Scientist: An arginine sits among several lysines at this site on the ArnR1-like winged helix-turn-helix domain-containing protein from the DPANN group. The binder is an antibody Fv, numbered sequentially along each chain.

The target is: MARDKTDIICDVLQIISKKGGSIKPTRLMYGSNLSHKQMKLYTEEMIKKSWIKKIENNEKQLIEITDNGRRILEKLLEMREFEITMGLRRTEE

The starting antibody is: VH: QVQLVQSGAEVKKPGASVKVSCKASGYTFTRKEIHWVRQAPGQGLEWMGYIWPYRGDTKYNEKFKGKATMTSDTSASTAYMELSSLRSDDTAVYYCAREGDGDVLSFAYWGQGTTVTVSS VL: DIVMTQSPSTLSASVGDRVTITCKASQSVDDDLAWYQQKPGKAPKLLISDATSLLSGVPSRFSGSGSGTEFTLTISSLQPDDFATYFCQQDLKYPYTFGQGTKLEIK

Predicted starting complex, target first:
């Protein structure tokens, strides 16, 4: 099932948020169903947009959602819900 | 001082349903998933799924789809798990659990467990 | 599903002994492996996360090692409080799965 860029970004941000705002890169990659190449591409872009950042906590590298990232996630989730309500998007899972 | 306090033991007949509660305190309830874990008598642990209270998102272990329904009440900081169409093999202790803080990504916090006994 | 297999199922030991419990995963779980201690009638207690990271308040005689598919929990000098059942768990992929448990009994 192919996801567009917006869907991938929404999934990435939601996964980080569900874990309390930070997550290990490997958990994020598996949870978002991304290849190593996609993971690198998306995280680099999202860091440039200040939606996520890399942090180090107790010598572990984590990805953390920013306040801007949470605001974008809210908008993306609202848009996805609207699309489902209007019959423009299939409900997955 | 994160704390998860579960509802008391239940004895049910086959075919009934039961709703177990898990009241959370000591943190912002909507920020973390609440997971449910089952342990049948003398057996190991089975992950059942989670709910994310912020938006009510759930994920179920396929084994428990149709058996378990996970919900939450954010105003009460309480997660619920309802088991339907109870059978004798649903007899188990049911735990709620939460992942730890910061870099602790495993279940650091557990409720005390709720024993559900299904007997005719 | 990732199957987690513990060995041995039961282990008899004396106070002061060094004990080792092994957990094998059916596929790589990287370092996303937790160890829990459970006493009768009690909820599991998290001892180790990420294969090797000892939780605050857990005695230093507990240690974890391994990565990928094979992991060990070691208790360097067994104390009376350590007689319990121990579970490993992978938390890399859903469904999260636990080992079948290792019961540590007094000899």
């Amino acid at each position: 099932m192919a996801r567009d860029k917006t869907d991938i970004i929404c999934d990435v941000l939601q996964i980080i948020s569900k874990k309390g705002g930070s997550i290990k890169p490997t958990r994020l990659m598996y949870g978002s169903n991304l290849s190593h190449k996609q993971m690198k591409l998306y995280t680099e872009e999202m860091i440039k947009k200040s939606w996520i950042k890399k942090i180090e906590n107790n010598e572990k590298q984590l990805i953390e959602i920013t306040d801007n990232g949470r605001r974008i996630l809210e908008k993306l989730l609202e848009m996805r819900e609207f699309e489902i309500t209007m019959g423009l998007r299939r409900t997955e899972e | 001082q994160v704390q998860l306090v579960q509802s008391g033991a239940e004895v049910k007949k086959p075919g009934a349903s039961v709703k177990v509660s898990c009241k959370a305190s000591g943190y912002t309830f909507t920020r973390k998933e609440i997971h449910w874990v089952r342990q049948a008598p003398g057996q190991g642990l089975e992950w059942m799924g989670y709910i994310w209270p912020y938006r009510g998102d759930t994920k179920y272990n396929e084994k428990f789809k149709g058996k378990a329904t996970m919900t939450s009440d954010t105003s009460a900081s309480t997660a619920y798990m309802e088991l339907s169409s109870l059978r004798s093999d649903d007899t188990a202790v049911y735990y709620c659990a939460r992942e730890g803080d910061g870099d602790v990504l495993s279940f650091a916090y557990w409720g005390q467990g709720t024993t559900v006994t299904v007997s005719s | 599903d990732i199957v987690m297999t513990q060995s041995p199922s039961t282990l008899s030991a004396s106070v002061g002994d060094r004990v080792t419990i092994t957990c094998k995963a059916s596929q790589s779980v990287d370092d996303d492996l937790a160890w829990y201690q459970q006493k009768p009638g009690k909820a599991p207690k998290l001892l180790i996360s990420d294969a090797t990271s000892l939780l605050s308040g857990v005695p230093s005689r507990f240690s974890g090692s391994g990565s990928g598919t094979e992991f060990t929990l070691t208790i360097s000098s067994l104390q009376p409080d350590d007689f319990a059942t121990y579970f490993c768990q992978q938390d890399l992929k859903y469904p999260y799965t636990f080992g079948q448990g290792t019961k540590l009994e007094i000899k």

How are the variants judged?

Colleague: Each is compared with the running best. Every structure and every effect on binding is a computed prediction, not a measurement.

Scientist: What does light-chain D30Y do in CDR-L1?

Colleague: It gives a large predicted gain and becomes the running best. The aspartate only grazes target Thr26, whereas the tyrosine rests against target Thr26 and Tyr30. Hydrogen bonds also appear elsewhere, including from light-chain Asp32 to Thr26. The benefit could come from the new packing or from removing a poorly paired charge.

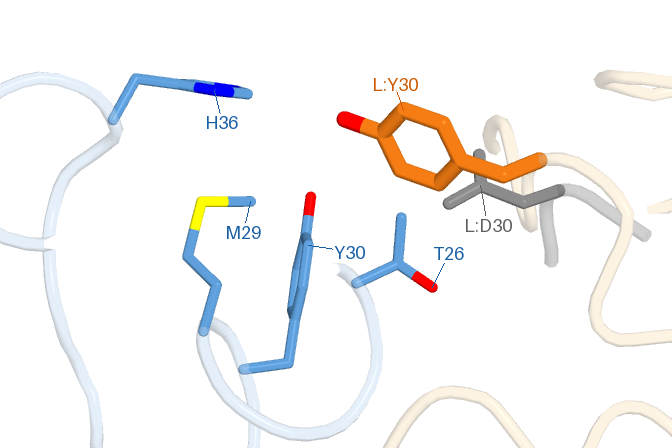
Light-chain D30Y near target Thr26 and Tyr30, with the old side chain gray, the new one orange and target residues blue. These views use one predicted model apiece and draw its polar contacts as dashes; only those that persist from model to model count as bonds in the text.

Scientist: And light-chain D50R, in CDR-L2?

Colleague: Predicted affinity is far lower, so Asp50 stays. It forms salt bridges with target Lys24 and Lys60. With arginine, the antibody cannot be placed reliably, probably because a long, positive side chain is unwelcome beside those lysines.

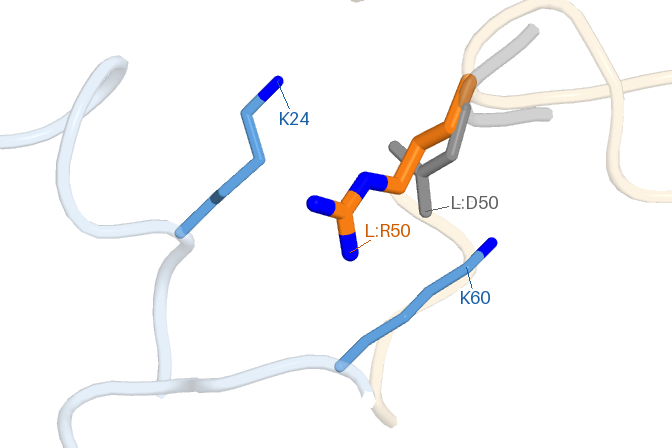
Light-chain D50R with target Lys24 and Lys60.

Scientist: How does light-chain D32S fare in CDR-L1?

Colleague: It is far inferior by the score and is dropped. Asp32 pairs with the charge of target Lys24 and hydrogen-bonds to Thr26, while serine holds no lasting contact. It seems to lack the charge and reach needed here.

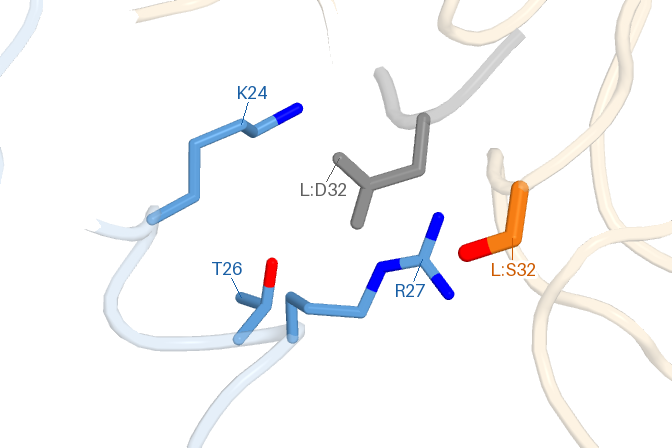
Light-chain D32S with target Lys24, Thr26 and Arg27.

Scientist: What about heavy-chain K32W, in CDR-H1?

Colleague: That is a predicted gain, and it is carried forward. Lysine lies against target Lys19 and hydrogen-bonds to its backbone. Tryptophan gives up that bond but covers both Lys19 and Gly20. Broader packing may help, as may removing a positive charge near target lysines.

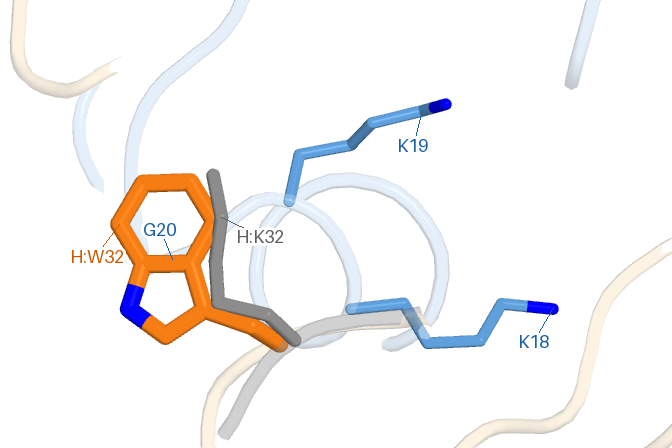
Heavy-chain K32W beside target Lys18, Lys19 and Gly20.

Scientist: What comes of the framework swap, light-chain S49Q?

Colleague: The score hardly moves, so serine remains. Either side chain only brushes target Lys60, which suggests a peripheral position.

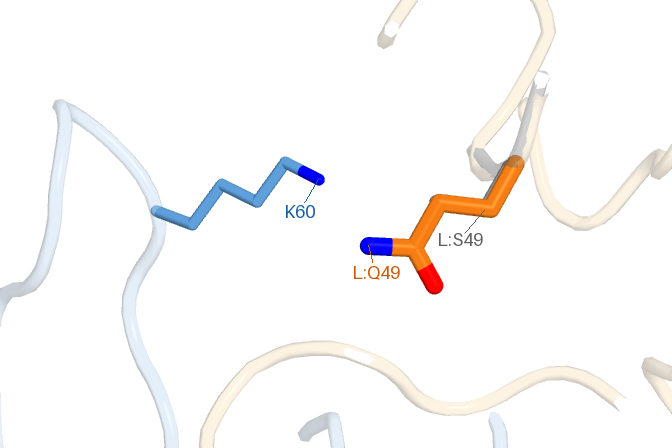
Light-chain S49Q with target Lys60.

Scientist: Back in CDR-L1, what does light-chain Y30V do?

Colleague: Predicted affinity is about the same, and the running best keeps tyrosine. Valine has no stable contact, giving up the packing against target Thr26 and Tyr30 and a hydrogen bond to the latter. The earlier gain may therefore owe more to losing aspartate than to adding a ring.

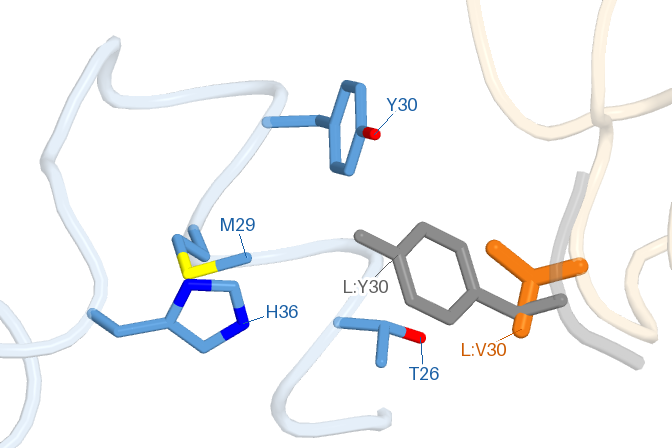
Light-chain Y30V near target Thr26 and Tyr30.

Scientist: And heavy-chain W52L, in CDR-H2?

Colleague: A large predicted loss, so tryptophan stays. Its rings span Gln14, Ser17 and Lys18 on a target helix, while leucine reaches only Lys18. The backbone hydrogen bond between heavy-chain Glu33 and Lys18 also goes. A smaller, branched side chain may support this patch poorly.

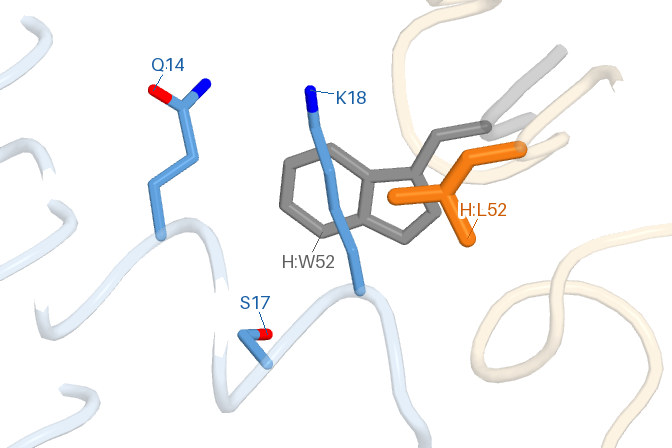
Heavy-chain W52L with target Gln14, Ser17 and Lys18.

Scientist: What happens with heavy-chain R55I in that loop?

Colleague: It comes out about level and is not adopted. Arginine forms salt bridges with target Glu74 and Glu81 and leans on Leu77. Isoleucine keeps only the Leu77 contact, so those bridges appear to bring little net benefit.

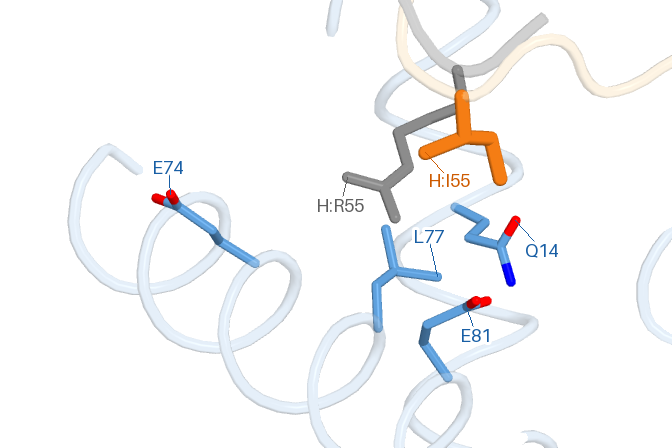
Heavy-chain R55I among target Glu74, Leu77 and Glu81.

Scientist: How about heavy-chain L105Q, in CDR-H3?

Colleague: This variant is superior by the score and becomes the running best. Leucine lies against target Lys24 and Arg27, with its backbone hydrogen-bonded to Arg27. Glutamine preserves that, touches Ile23, and adds hydrogen bonds to Arg27 and the backbone of Ser22 and Lys24. Its amide plausibly satisfies polar groups that leucine cannot, although salt bridges around Arg27 also rearrange.

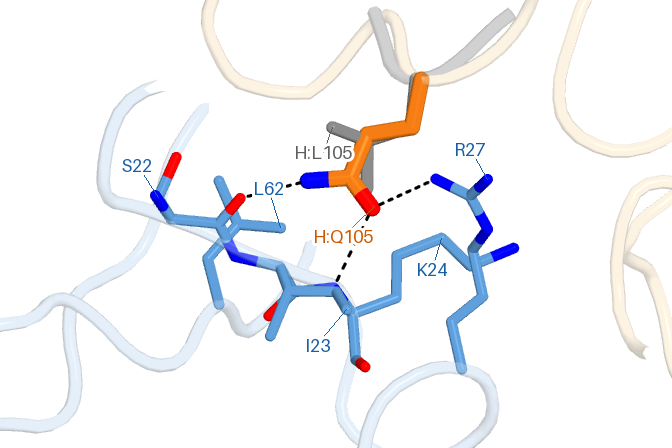
Heavy-chain L105Q with target Ser22, Ile23, Lys24 and Arg27.

Scientist: What does heavy-chain W52F do in CDR-H2?

Colleague: There is no clear predicted change, and tryptophan is retained. Like leucine, phenylalanine keeps target Lys18 and loses Gln14 and Ser17, so those contacts do not explain the different outcomes. A flat aromatic face may be what matters.

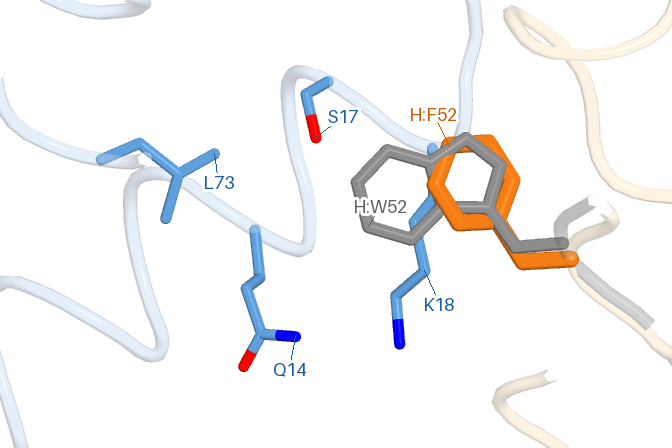
Heavy-chain W52F with target Gln14, Ser17 and Lys18.

Scientist: And light-chain D50G, in CDR-L2?

Colleague: It roughly ties with the running best, which keeps aspartate. Glycine loses the salt bridges to target Lys24 and Lys60 and scarcely reaches either. The predicted loss with arginine thus probably reflects added charge or bulk more than missing bridges.

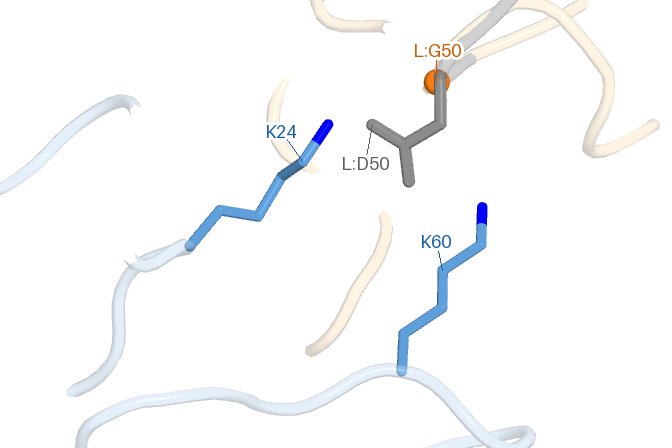
Light-chain D50G beside target Lys24 and Lys60.

Scientist: Where does light-chain Y30F, in CDR-L1, land?

Colleague: Predicted affinity holds steady, and tyrosine stays. Phenylalanine still sits against target Thr26 and Tyr30 but lacks the hydrogen bond to the latter. As with valine, that bond looks dispensable.

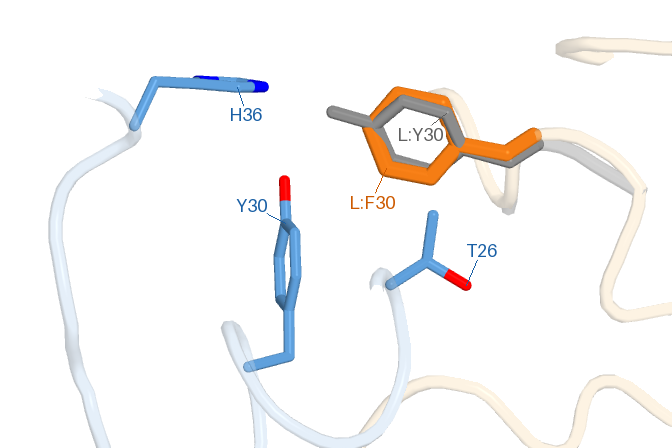
Light-chain Y30F with target Thr26, Tyr30 and His36.

Scientist: What follows from heavy-chain D103G, in CDR-H3?

Colleague: Predicted affinity is lower, so the swap is set aside. Aspartate fits against target Asn57 and Asn58 and hydrogen-bonds to Asn58. Glycine only skims Ser22, Asn57 and Leu62, and heavy-chain Gln105 loses its bond to the target Lys24 backbone. Lost contacts and a looser loop could both contribute.

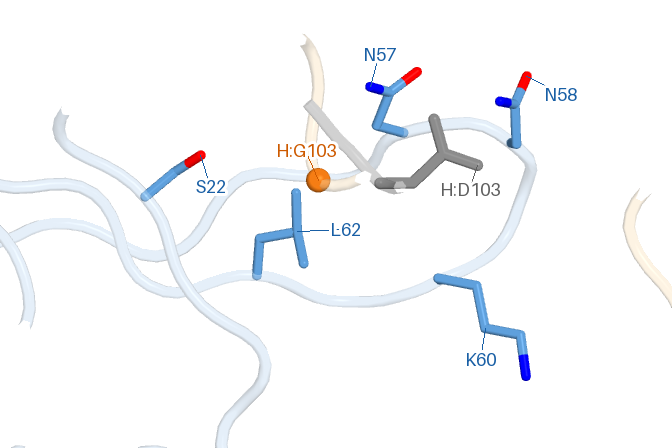
Heavy-chain D103G near target Ser22, Asn57, Asn58 and Leu62.

Scientist: And light-chain Y94G, in CDR-L3?

Colleague: It is comparable by the score and is not taken up. Tyrosine's hydrogen bond to target Lys19 disappears, and glycine makes no persistent contact. Light-chain Tyr96 also loses its bonds to target Lys19 and Arg27. Perhaps the heavy-chain glutamates paired with those residues suffice.

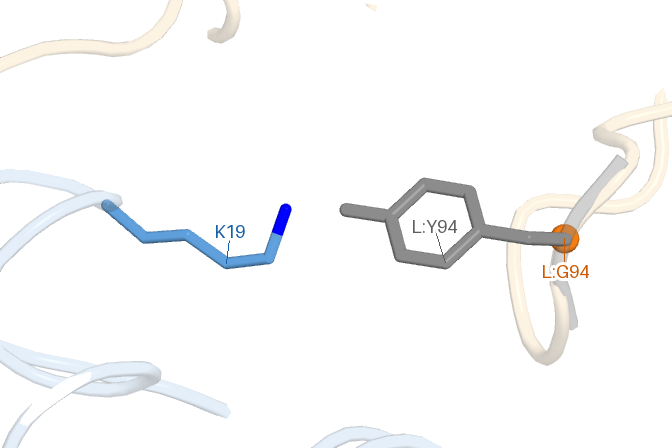
Light-chain Y94G with target Lys19.

Scientist: What about heavy-chain R31A, in CDR-H1?

Colleague: Predicted affinity is essentially unchanged, so arginine remains. Alanine removes a positive charge close to target Arg70 and keeps the backbone-to-backbone hydrogen bond with Gly20. That repulsion apparently costs little.

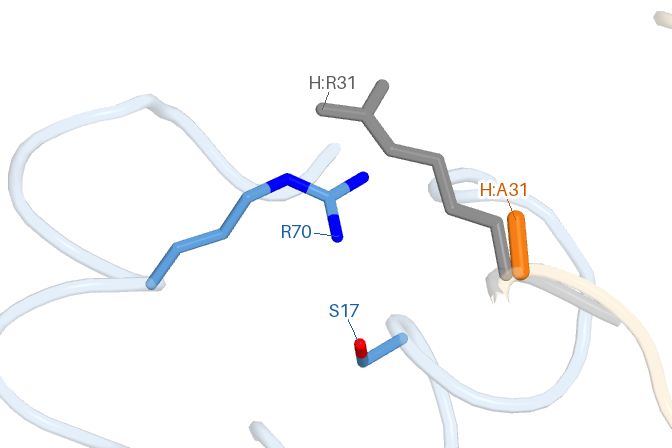
Heavy-chain R31A with target Ser17 and Arg70.

Scientist: Which variant is best overall?

Colleague: The one combining light-chain D30Y with heavy-chain K32W and L105Q. It is far superior to the start by the score, and its interface is predicted with confidence.

Its sequence is: VH: QVQLVQSGAEVKKPGASVKVSCKASGYTFTRWEIHWVRQAPGQGLEWMGYIWPYRGDTKYNEKFKGKATMTSDTSASTAYMELSSLRSDDTAVYYCAREGDGDVQSFAYWGQGTTVTVSS VL: DIVMTQSPSTLSASVGDRVTITCKASQSVYDDLAWYQQKPGKAPKLLISDATSLLSGVPSRFSGSGSGTEFTLTISSLQPDDFATYFCQQDLKYPYTFGQGTKLEIK

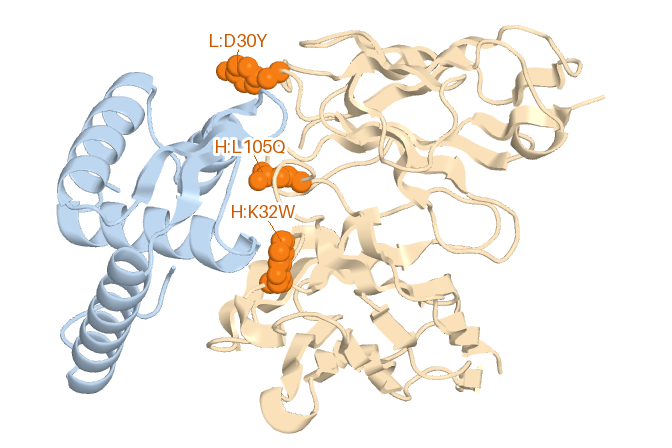
The whole final complex, with the target pale blue, the binder pale orange and side chains that differ from the start as orange spheres.

Scientist: So what does this target want from a binder?

Colleague: The predictions favor aspartate at light-chain 32, facing target Lys24 and Thr26, and an aromatic ring at heavy-chain 52, against target Lys18. In heavy-chain CDR-H3 they favor hydrogen-bonding side chains: Asp103 for target Asn58, and Gln105 for target Arg27 and the nearby loop backbone. Tryptophan is preferred to lysine at heavy-chain 32, over target Lys19 and Gly20. At light-chain 30, uncharged tyrosine, phenylalanine and valine all serve.

Heavy-chain 31 and 55 and light-chain 49, 50 and 94 each tolerate at least one swap, though only one position at a time is compared. The choices to avoid are arginine at light-chain 50, aspartate at light-chain 30, leucine at heavy-chain 52, and trimming away the aspartate at light-chain 32 or heavy-chain 103.